User: The target is a BON domain-containing protein from Legionellales.

Target sequence: MYLKLNNYQLAGQINQAIYKDKLFKCKTCSIDVAVFNRDVLMVGSVPSHEMRKEAVERVDAVQGKRKFYNQLRVADGREDPILDSWITGNIRSKIIGDSSIDPRAFKIVTSNQVVYIMGDVRKEQAKTVILFARETKDVRRVVKLLRYYKYTAKL

Starting minibinder sequence: MDDDDEDREEDKLAEIYEIFKEFFKSVRNKLKKIGNPEEKFYALKEAIDKFMPFLDLFLRLLR

Modelled complex:
């Protein structure tokens, strides 16, 4: 029964697992999940290590993931989602303006001014996208969650 | 004009639309969490200030 889930189905199952009760609906909780080619990224913050551990356990229980990147923080909730969304939008805009980059090969997520770059890509495209992220104002750090491939003739 | 070029231009416009949708979704979600009217006003002002640079990018894509 290990049918491949599309990204929406996998994201939906993960969100159901995290939010099956009210534990993570707290005022100081902020959890966002991104799925790209069945890789799962969890970002945001929760108020305690115990809650972070519980969130990880809930995500680990969901089947169909390739890789799970846990970037959830234990923090006081100093996030600025408008700024984070602006950072993401700025980077995505530069990607779509560059004809050498396939925008569908990347997923860009920003949390607490940290940019996470997901993608199944060639190194040349990755270099350019990483540069776009690093040059964007108010970015604290860039985290690369990339799989590199050499081109292969279609078989 | 090549059909692939026209498809790429439409893809760019669709992606810009998605960027705007996600940005304003973030604005809406932040405003929902703010109870203080003064703080809500400053969050809205920040959103407007951040949105204006996207218009410049959008215009460049249309030229």

All structures and binding effects here are computed predictions, not experimental measurements.

What is the predicted consequence of the binder mutation Lys32→Asn for target engagement?

Expert: Probably no change. Position 32, in the binder's first helix, makes no steady target contact as lysine or asparagine. The starting design stays.

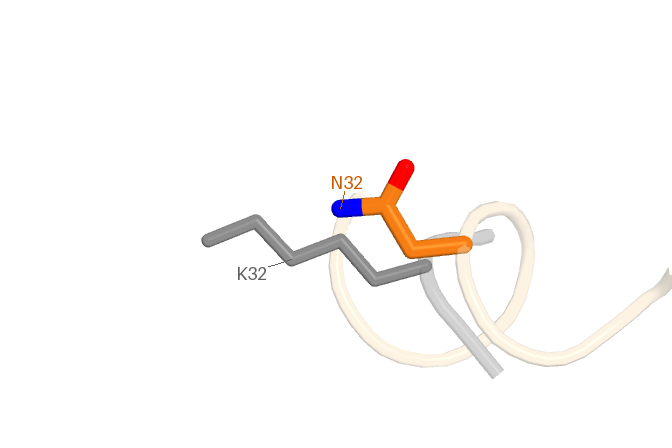
Lys32→Asn, with no target residue near enough to draw; close-ups show old side chains in gray, new ones in orange and target residues in blue. The close-ups each come from a single predicted structure, whose polar contacts are dashed; the text follows the consensus of the predictions, so the two can differ.

User: Does Ile16→Val + Lys50→Ser + Leu57→Phe raise, lower or preserve binding?

Expert: It is predicted to lower it, and the variant has no reliable placement on the target. Before, Ile16 rests on the target's Ile96, while in the second helix Lys50 lies against target Leu83 and Trp86, and Leu57 against Ser93. Shortening two side chains and enlarging another may spoil that fit. The starting design stays.

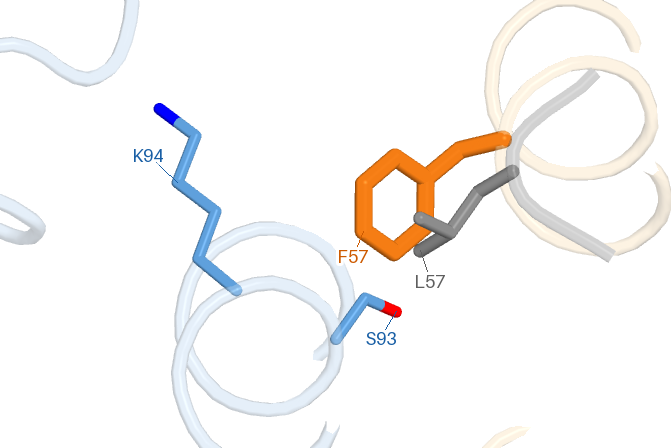
Leu57→Phe beside target Ser93 and Lys94.

User: After Asp11→Leu + Pro37→Ile + Leu57→Met, does binding go down?

Expert: No, predicted binding rises sharply. Leu11 grazes the target's Ile96 and Pro103, where aspartate had no steady contact. Flexible Met57 keeps target Ser93 and adds Asn90, while position 37 stays off the interface. The binder's Arg8 also gains hydrogen bonds to the target backbone at Ile96, Asp98 and Ile101. No single mutation can be credited, but together they become the best design so far.

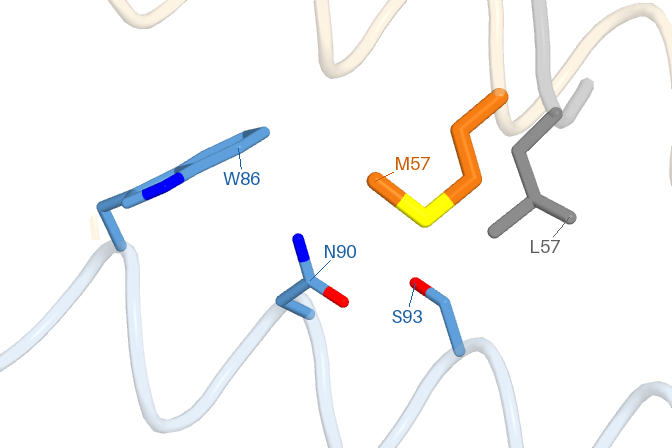
Leu57→Met beside target Trp86, Asn90 and Ser93.

User: Does Phe23→Gln + Val27→Leu + Lys50→Phe weaken or strengthen binding?

Expert: It weakens predicted binding greatly, leaving no trustworthy pose. Phe23 and Val27 cover the target's Ile82, and Lys50 lies along its Leu83 and Trp86. Polar glutamine and two bulkier replacements may disrupt this largely nonpolar patch. None is kept.

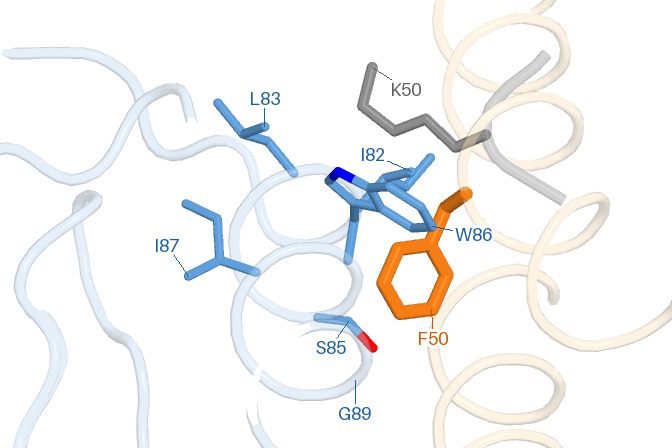
Lys50→Phe laid onto the earlier design's pose, near target Ile82, Leu83 and Trp86.

User: What should Glu15→Pro + Glu18→Asp + Lys32→Arg do to engagement?

Expert: Probably make it much weaker, with the pose left uncertain. Glu15 touches the target's Ile96 and forms a salt bridge with its Arg92. Glu18 only brushes that arginine, and Lys32 has no steady contact. Proline lacks the backbone hydrogen a helix needs, making it the likeliest cause. All three are dropped.

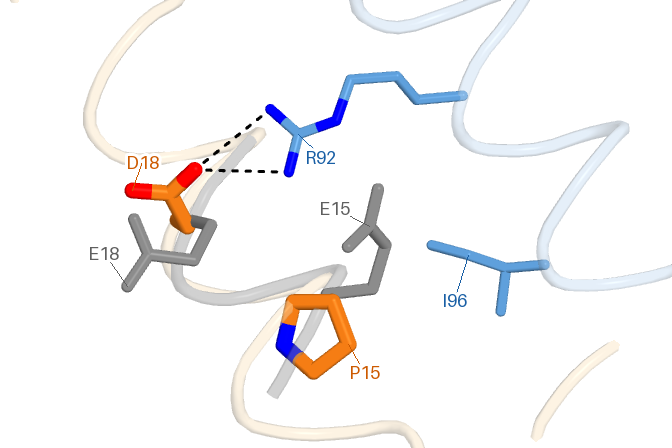
Glu15→Pro + Glu18→Asp near target Arg92 and Ile96.

User: Is binding raised, lowered or preserved by Glu15→Val + Ser26→Ala + Leu61→Val?

Expert: Raised, in the prediction. Val15 keeps contact with the target's Arg92 and Ile96, and the binder's Glu18 takes over the salt bridge. Ala26 sits on target Pro81 as serine did, and Val61 shifts from target Ser93 and Ile96 to Ile96 and Gly97. Compact nonpolar groups seem to suit these surfaces, though their separate effects are unknown. This is now the best design so far.

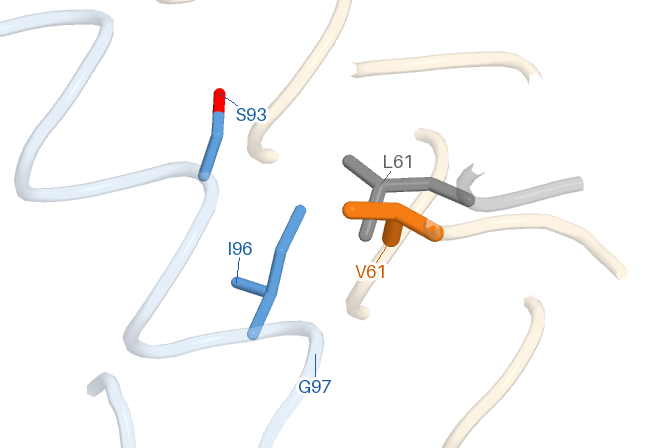
Leu61→Val beside target Ser93, Ile96 and Gly97.

User: With Phe23→Trp + Ala43→Leu + Pro53→Val, does binding drop?

Expert: Yes, it is expected to. Trp23 touches the target's Ile82, Ser85 and Trp86, but loses phenylalanine's backbone hydrogen bond to Ser85. Leu43 presses more fully on target Ile82, Val53 loses proline's faint contact with Trp86, and the binder's Lys30 loses its salt bridge to target Asp80. Extra bulk may unsettle the fit. The variant is set aside.

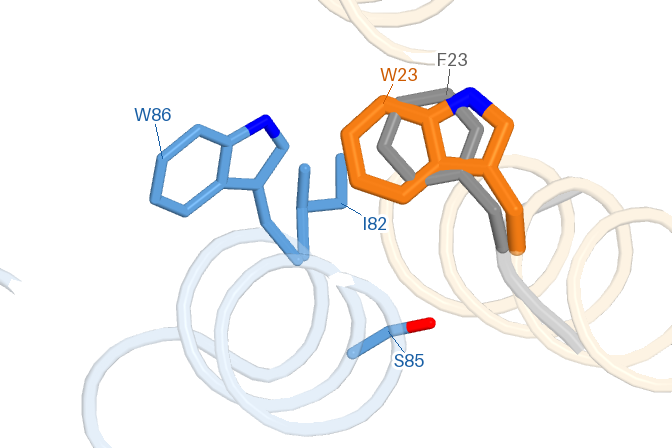
Phe23→Trp beside target Ile82, Ser85 and Trp86.

User: Does Phe54→Leu weaken or strengthen binding?

Expert: It strengthens predicted binding. Both side chains lie against the target's Trp86 and Gly89, but with leucine, the binder's Met57 also reaches target Lys94 and its Phe58 reaches Ser93. The smaller side chain may let the second helix settle more snugly. This becomes the best design so far.

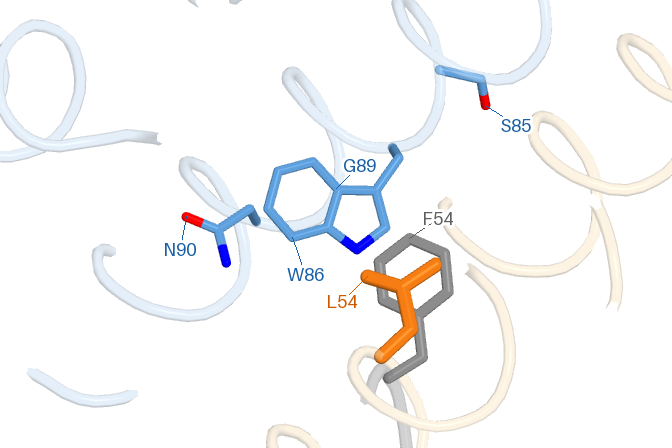
Phe54→Leu beside target Ser85, Trp86, Gly89 and Asn90.

User: What consequence is predicted for Pro53→Glu?

Expert: Probably no change in engagement. Proline only skims the target's Trp86, whereas glutamate lies against it and forms a hydrogen bond. However, the backbone hydrogen bond between binder Lys50 and that tryptophan disappears, so the exchange may cancel out. Pro53 stays.

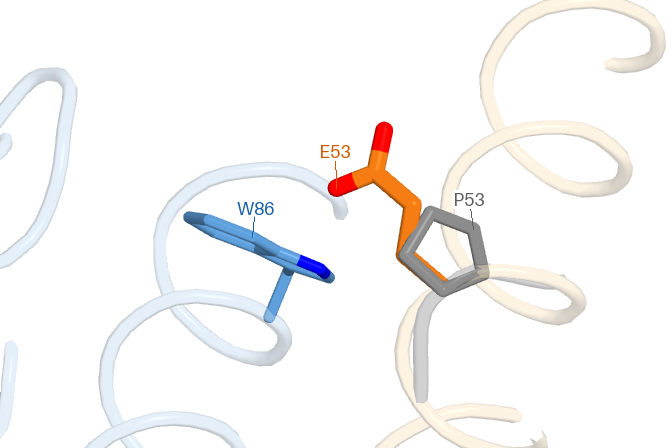
Pro53→Glu beside target Trp86.

User: Would Leu11→Val + Val15→Thr + Ala47→Met raise, lower or preserve binding?

Expert: Lower it, by the prediction. Position 11 still meets the target's Pro103 and Arg104, and position 15 its Arg92 and Ile96, while Met47 loses alanine's slight touch on target Ile82. The contacts explain little, although Val11 and Thr15 offer less nonpolar surface. None is kept.

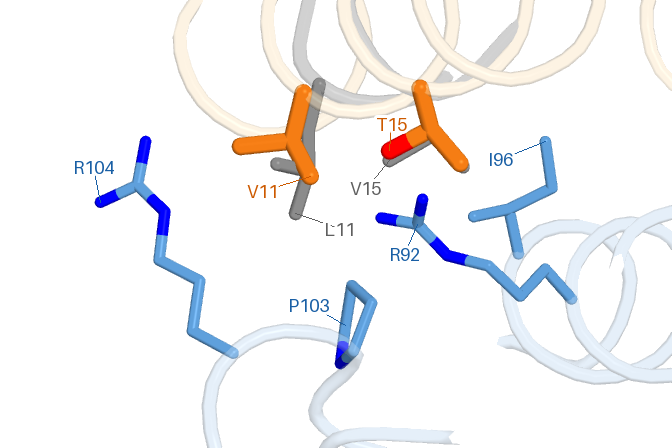
Val15→Thr + Leu11→Val near target Arg92, Ile96, Pro103 and Arg104.

User: After Asn29→Lys + Glu46→Asp + Pro53→Glu, does binding decline?

Expert: No, it is predicted to improve. Lys29 forms a salt bridge with the target's Glu79, where asparagine had no steady contact. Shorter Asp46 eases off target Ile82 and no longer sits close to the like-charged Asp80. Glu53 again hydrogen-bonds to target Trp86. Since Pro53→Glu alone was neutral, better charge matching at 29 or 46 plausibly contributes. All three enter the best design so far.

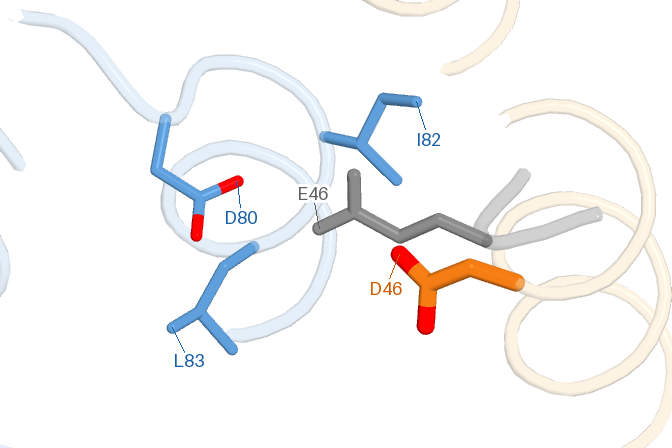
Glu46→Asp beside target Asp80, Ile82 and Leu83.

User: Does Glu22→Met + Lys50→Arg + Leu54→Glu weaken or strengthen binding?

Expert: It weakens predicted binding greatly. Met22 rests on the target's Ser85 and Thr88, where glutamate only brushed Ser85. Arg50 leaves target Leu83 and Trp86 for Ile82 and a salt bridge with Asp80. Glu54 loses target Gly89 and puts a charge beside Trp86. The new contacts apparently cannot offset disturbed packing around that tryptophan, and the variant is dropped.

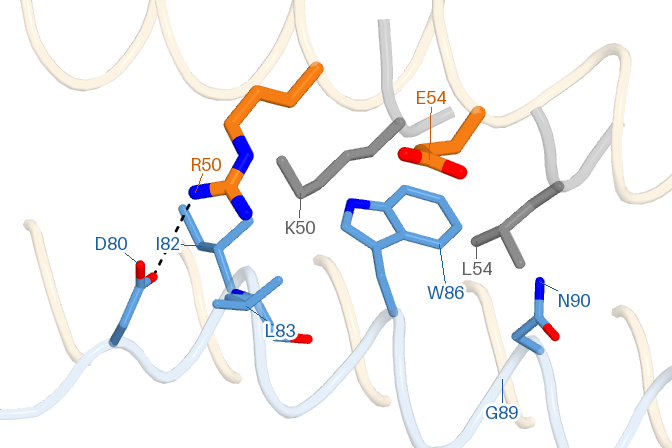
Lys50→Arg + Leu54→Glu near target Asp80, Leu83, Trp86 and Gly89.

User: How is engagement expected to respond to Phe23→Tyr + Val27→Thr + Lys33→Arg?

Expert: Probably with no change. Tyr23 retains phenylalanine's contacts with the target's Ile82, Ser85 and Trp86, and Thr27, shaped like valine, stays on Ile82. Positions 29 and 33 both lose salt bridges to target Glu79, while binder Lys50 regains its backbone hydrogen bond to target Trp86. Those bridges therefore look dispensable here. The best design so far stands.

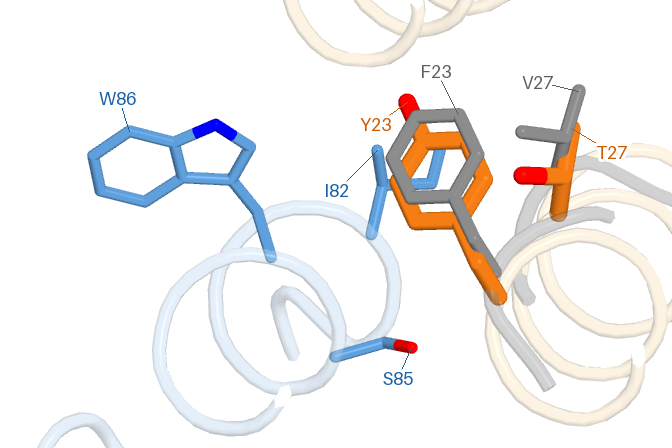
Phe23→Tyr + Val27→Thr beside target Ile82, Ser85 and Trp86.

User: Does Arg8→Leu + Glu22→Pro + Lys50→Glu raise, lower or preserve binding?

Expert: It lowers predicted binding steeply, and no dependable pose emerges. Leucine cannot supply Arg8's hydrogen bonds to the target backbone at Ile96, Asp98 and Ile101. Proline may distort the first helix near target Ser85, and Glu50 reverses the charge beside target Leu83 and Trp86. Any could be responsible, and none is kept.

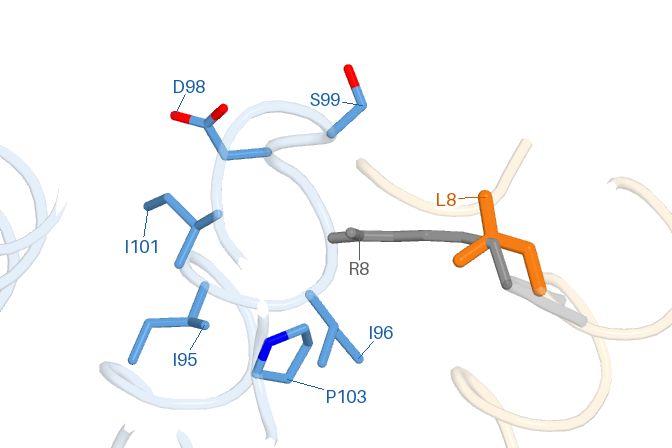
Arg8→Leu laid onto the earlier design's pose, near target Ile96, Asp98, Ile101 and Pro103.

User: With Leu11→Asn + Lys30→Phe + Lys50→Phe, does binding go down?

Expert: Yes, heavily in the prediction, and the placement is unreliable. Polar asparagine replaces a leucine resting on the target's Pro103 and Arg104. Rigid rings replace the flexible lysines at target Pro81 and Ile82 (position 30) and Leu83 and Trp86 (position 50), where they may fit poorly. The variant is set aside.

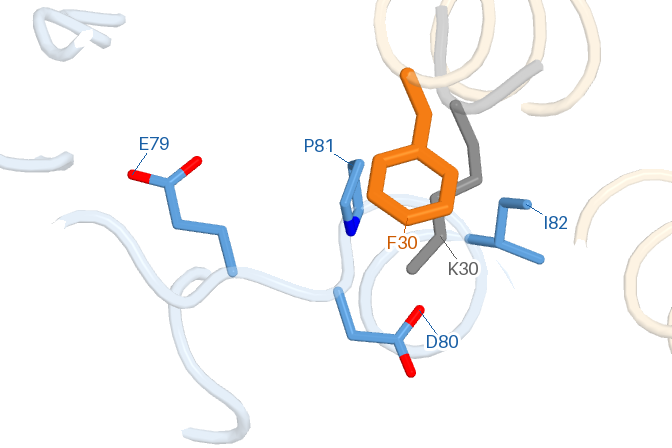
Lys30→Phe near target Glu79, Asp80, Pro81 and Ile82.

User: Does Arg8→Trp + Phe23→Trp + Lys29→Tyr weaken or strengthen binding?

Expert: It is predicted to weaken it. Trp8 still touches the target's Ser99 and Pro103 but loses arginine's hydrogen bonds to the target backbone. Trp23 again lacks the backbone bond to target Ser85, and Tyr29 trades the salt bridge with target Glu79 for contact with Pro81. Aromatic bulk seems a poor substitute for these polar interactions. None is kept.

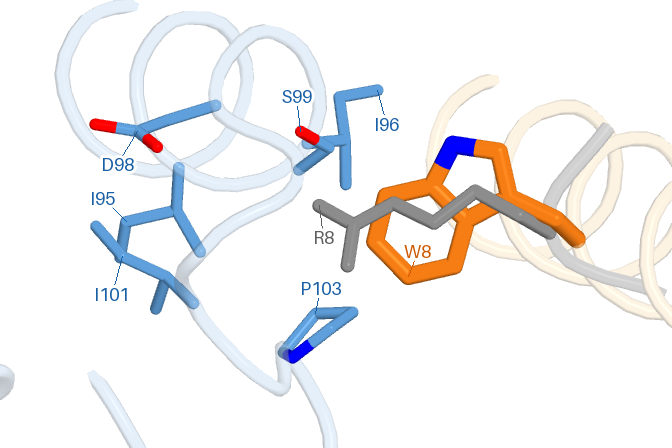
Arg8→Trp near target Ile96, Asp98, Ser99, Ile101 and Pro103.

User: What is the predicted consequence of Lys30→Ala?

Expert: Probably no change in engagement. Alanine touches the target's Pro81 and Ile82 just as lysine does, suggesting that the long chain and its charge add little here. Lys30 stays.

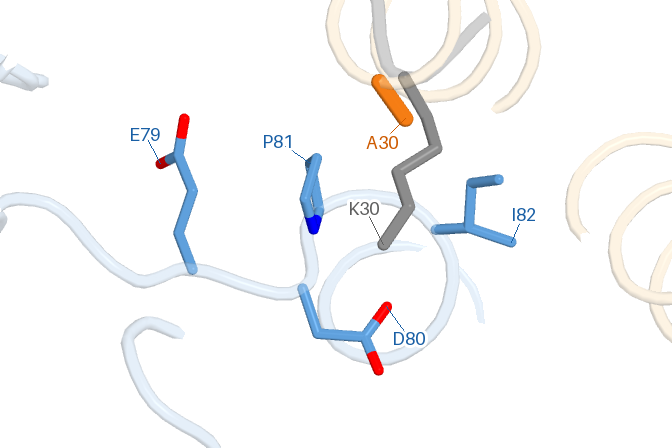
Lys30→Ala near target Glu79, Asp80, Pro81 and Ile82.

User: Which design is best overall, and what does this target want from a binder?

Expert: The best carries Asp11→Leu + Glu15→Val + Ser26→Ala + Asn29→Lys + Pro37→Ile + Glu46→Asp + Pro53→Glu + Phe54→Leu + Leu57→Met + Leu61→Val. It is predicted to bind far better than the start, with a confidently modelled interface.

Final sequence: MDDDDEDREELKLAVIYEIFKEFFKAVRKKLKKIGNIEEKFYALKDAIDKFMELLDMFLRVLR

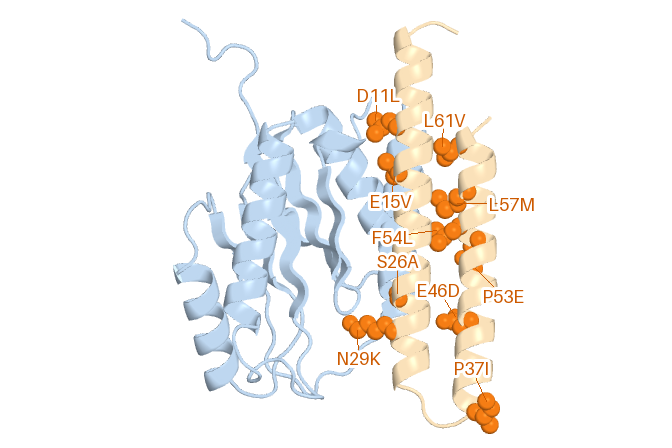
The final complex, with the target pale blue, the binder pale orange and side chains that differ from the start as orange spheres.

The predictions favor two helices laying mostly nonpolar side chains along the target from Pro81 to Gly97. Around target Ile82 and Trp86, they favor phenylalanine or tyrosine at binder position 23, a compact residue at 27, lysine at 50 and leucine at 54, the one improvement isolated by a single mutation. Further along, binder Ile19 and Met57 cover target Gly89 to Lys94, while Val15, Ile16 and Val61 surround target Ile96.

At the edges, they favor binder Arg8 bonding to the target backbone, Leu11 on target Pro103, and complementary charges: Glu18 facing target Arg92, and lysines near target Glu79, though these lysines seem less important. Binder positions 30 and 32 tolerate alanine and asparagine, respectively.

The predictions argue against proline within the first helix, tryptophan at 23, a charge at 54, and replacing Arg8 or Lys50. Each of these warnings comes from variants with several mutations, so the individual blame remains an inference.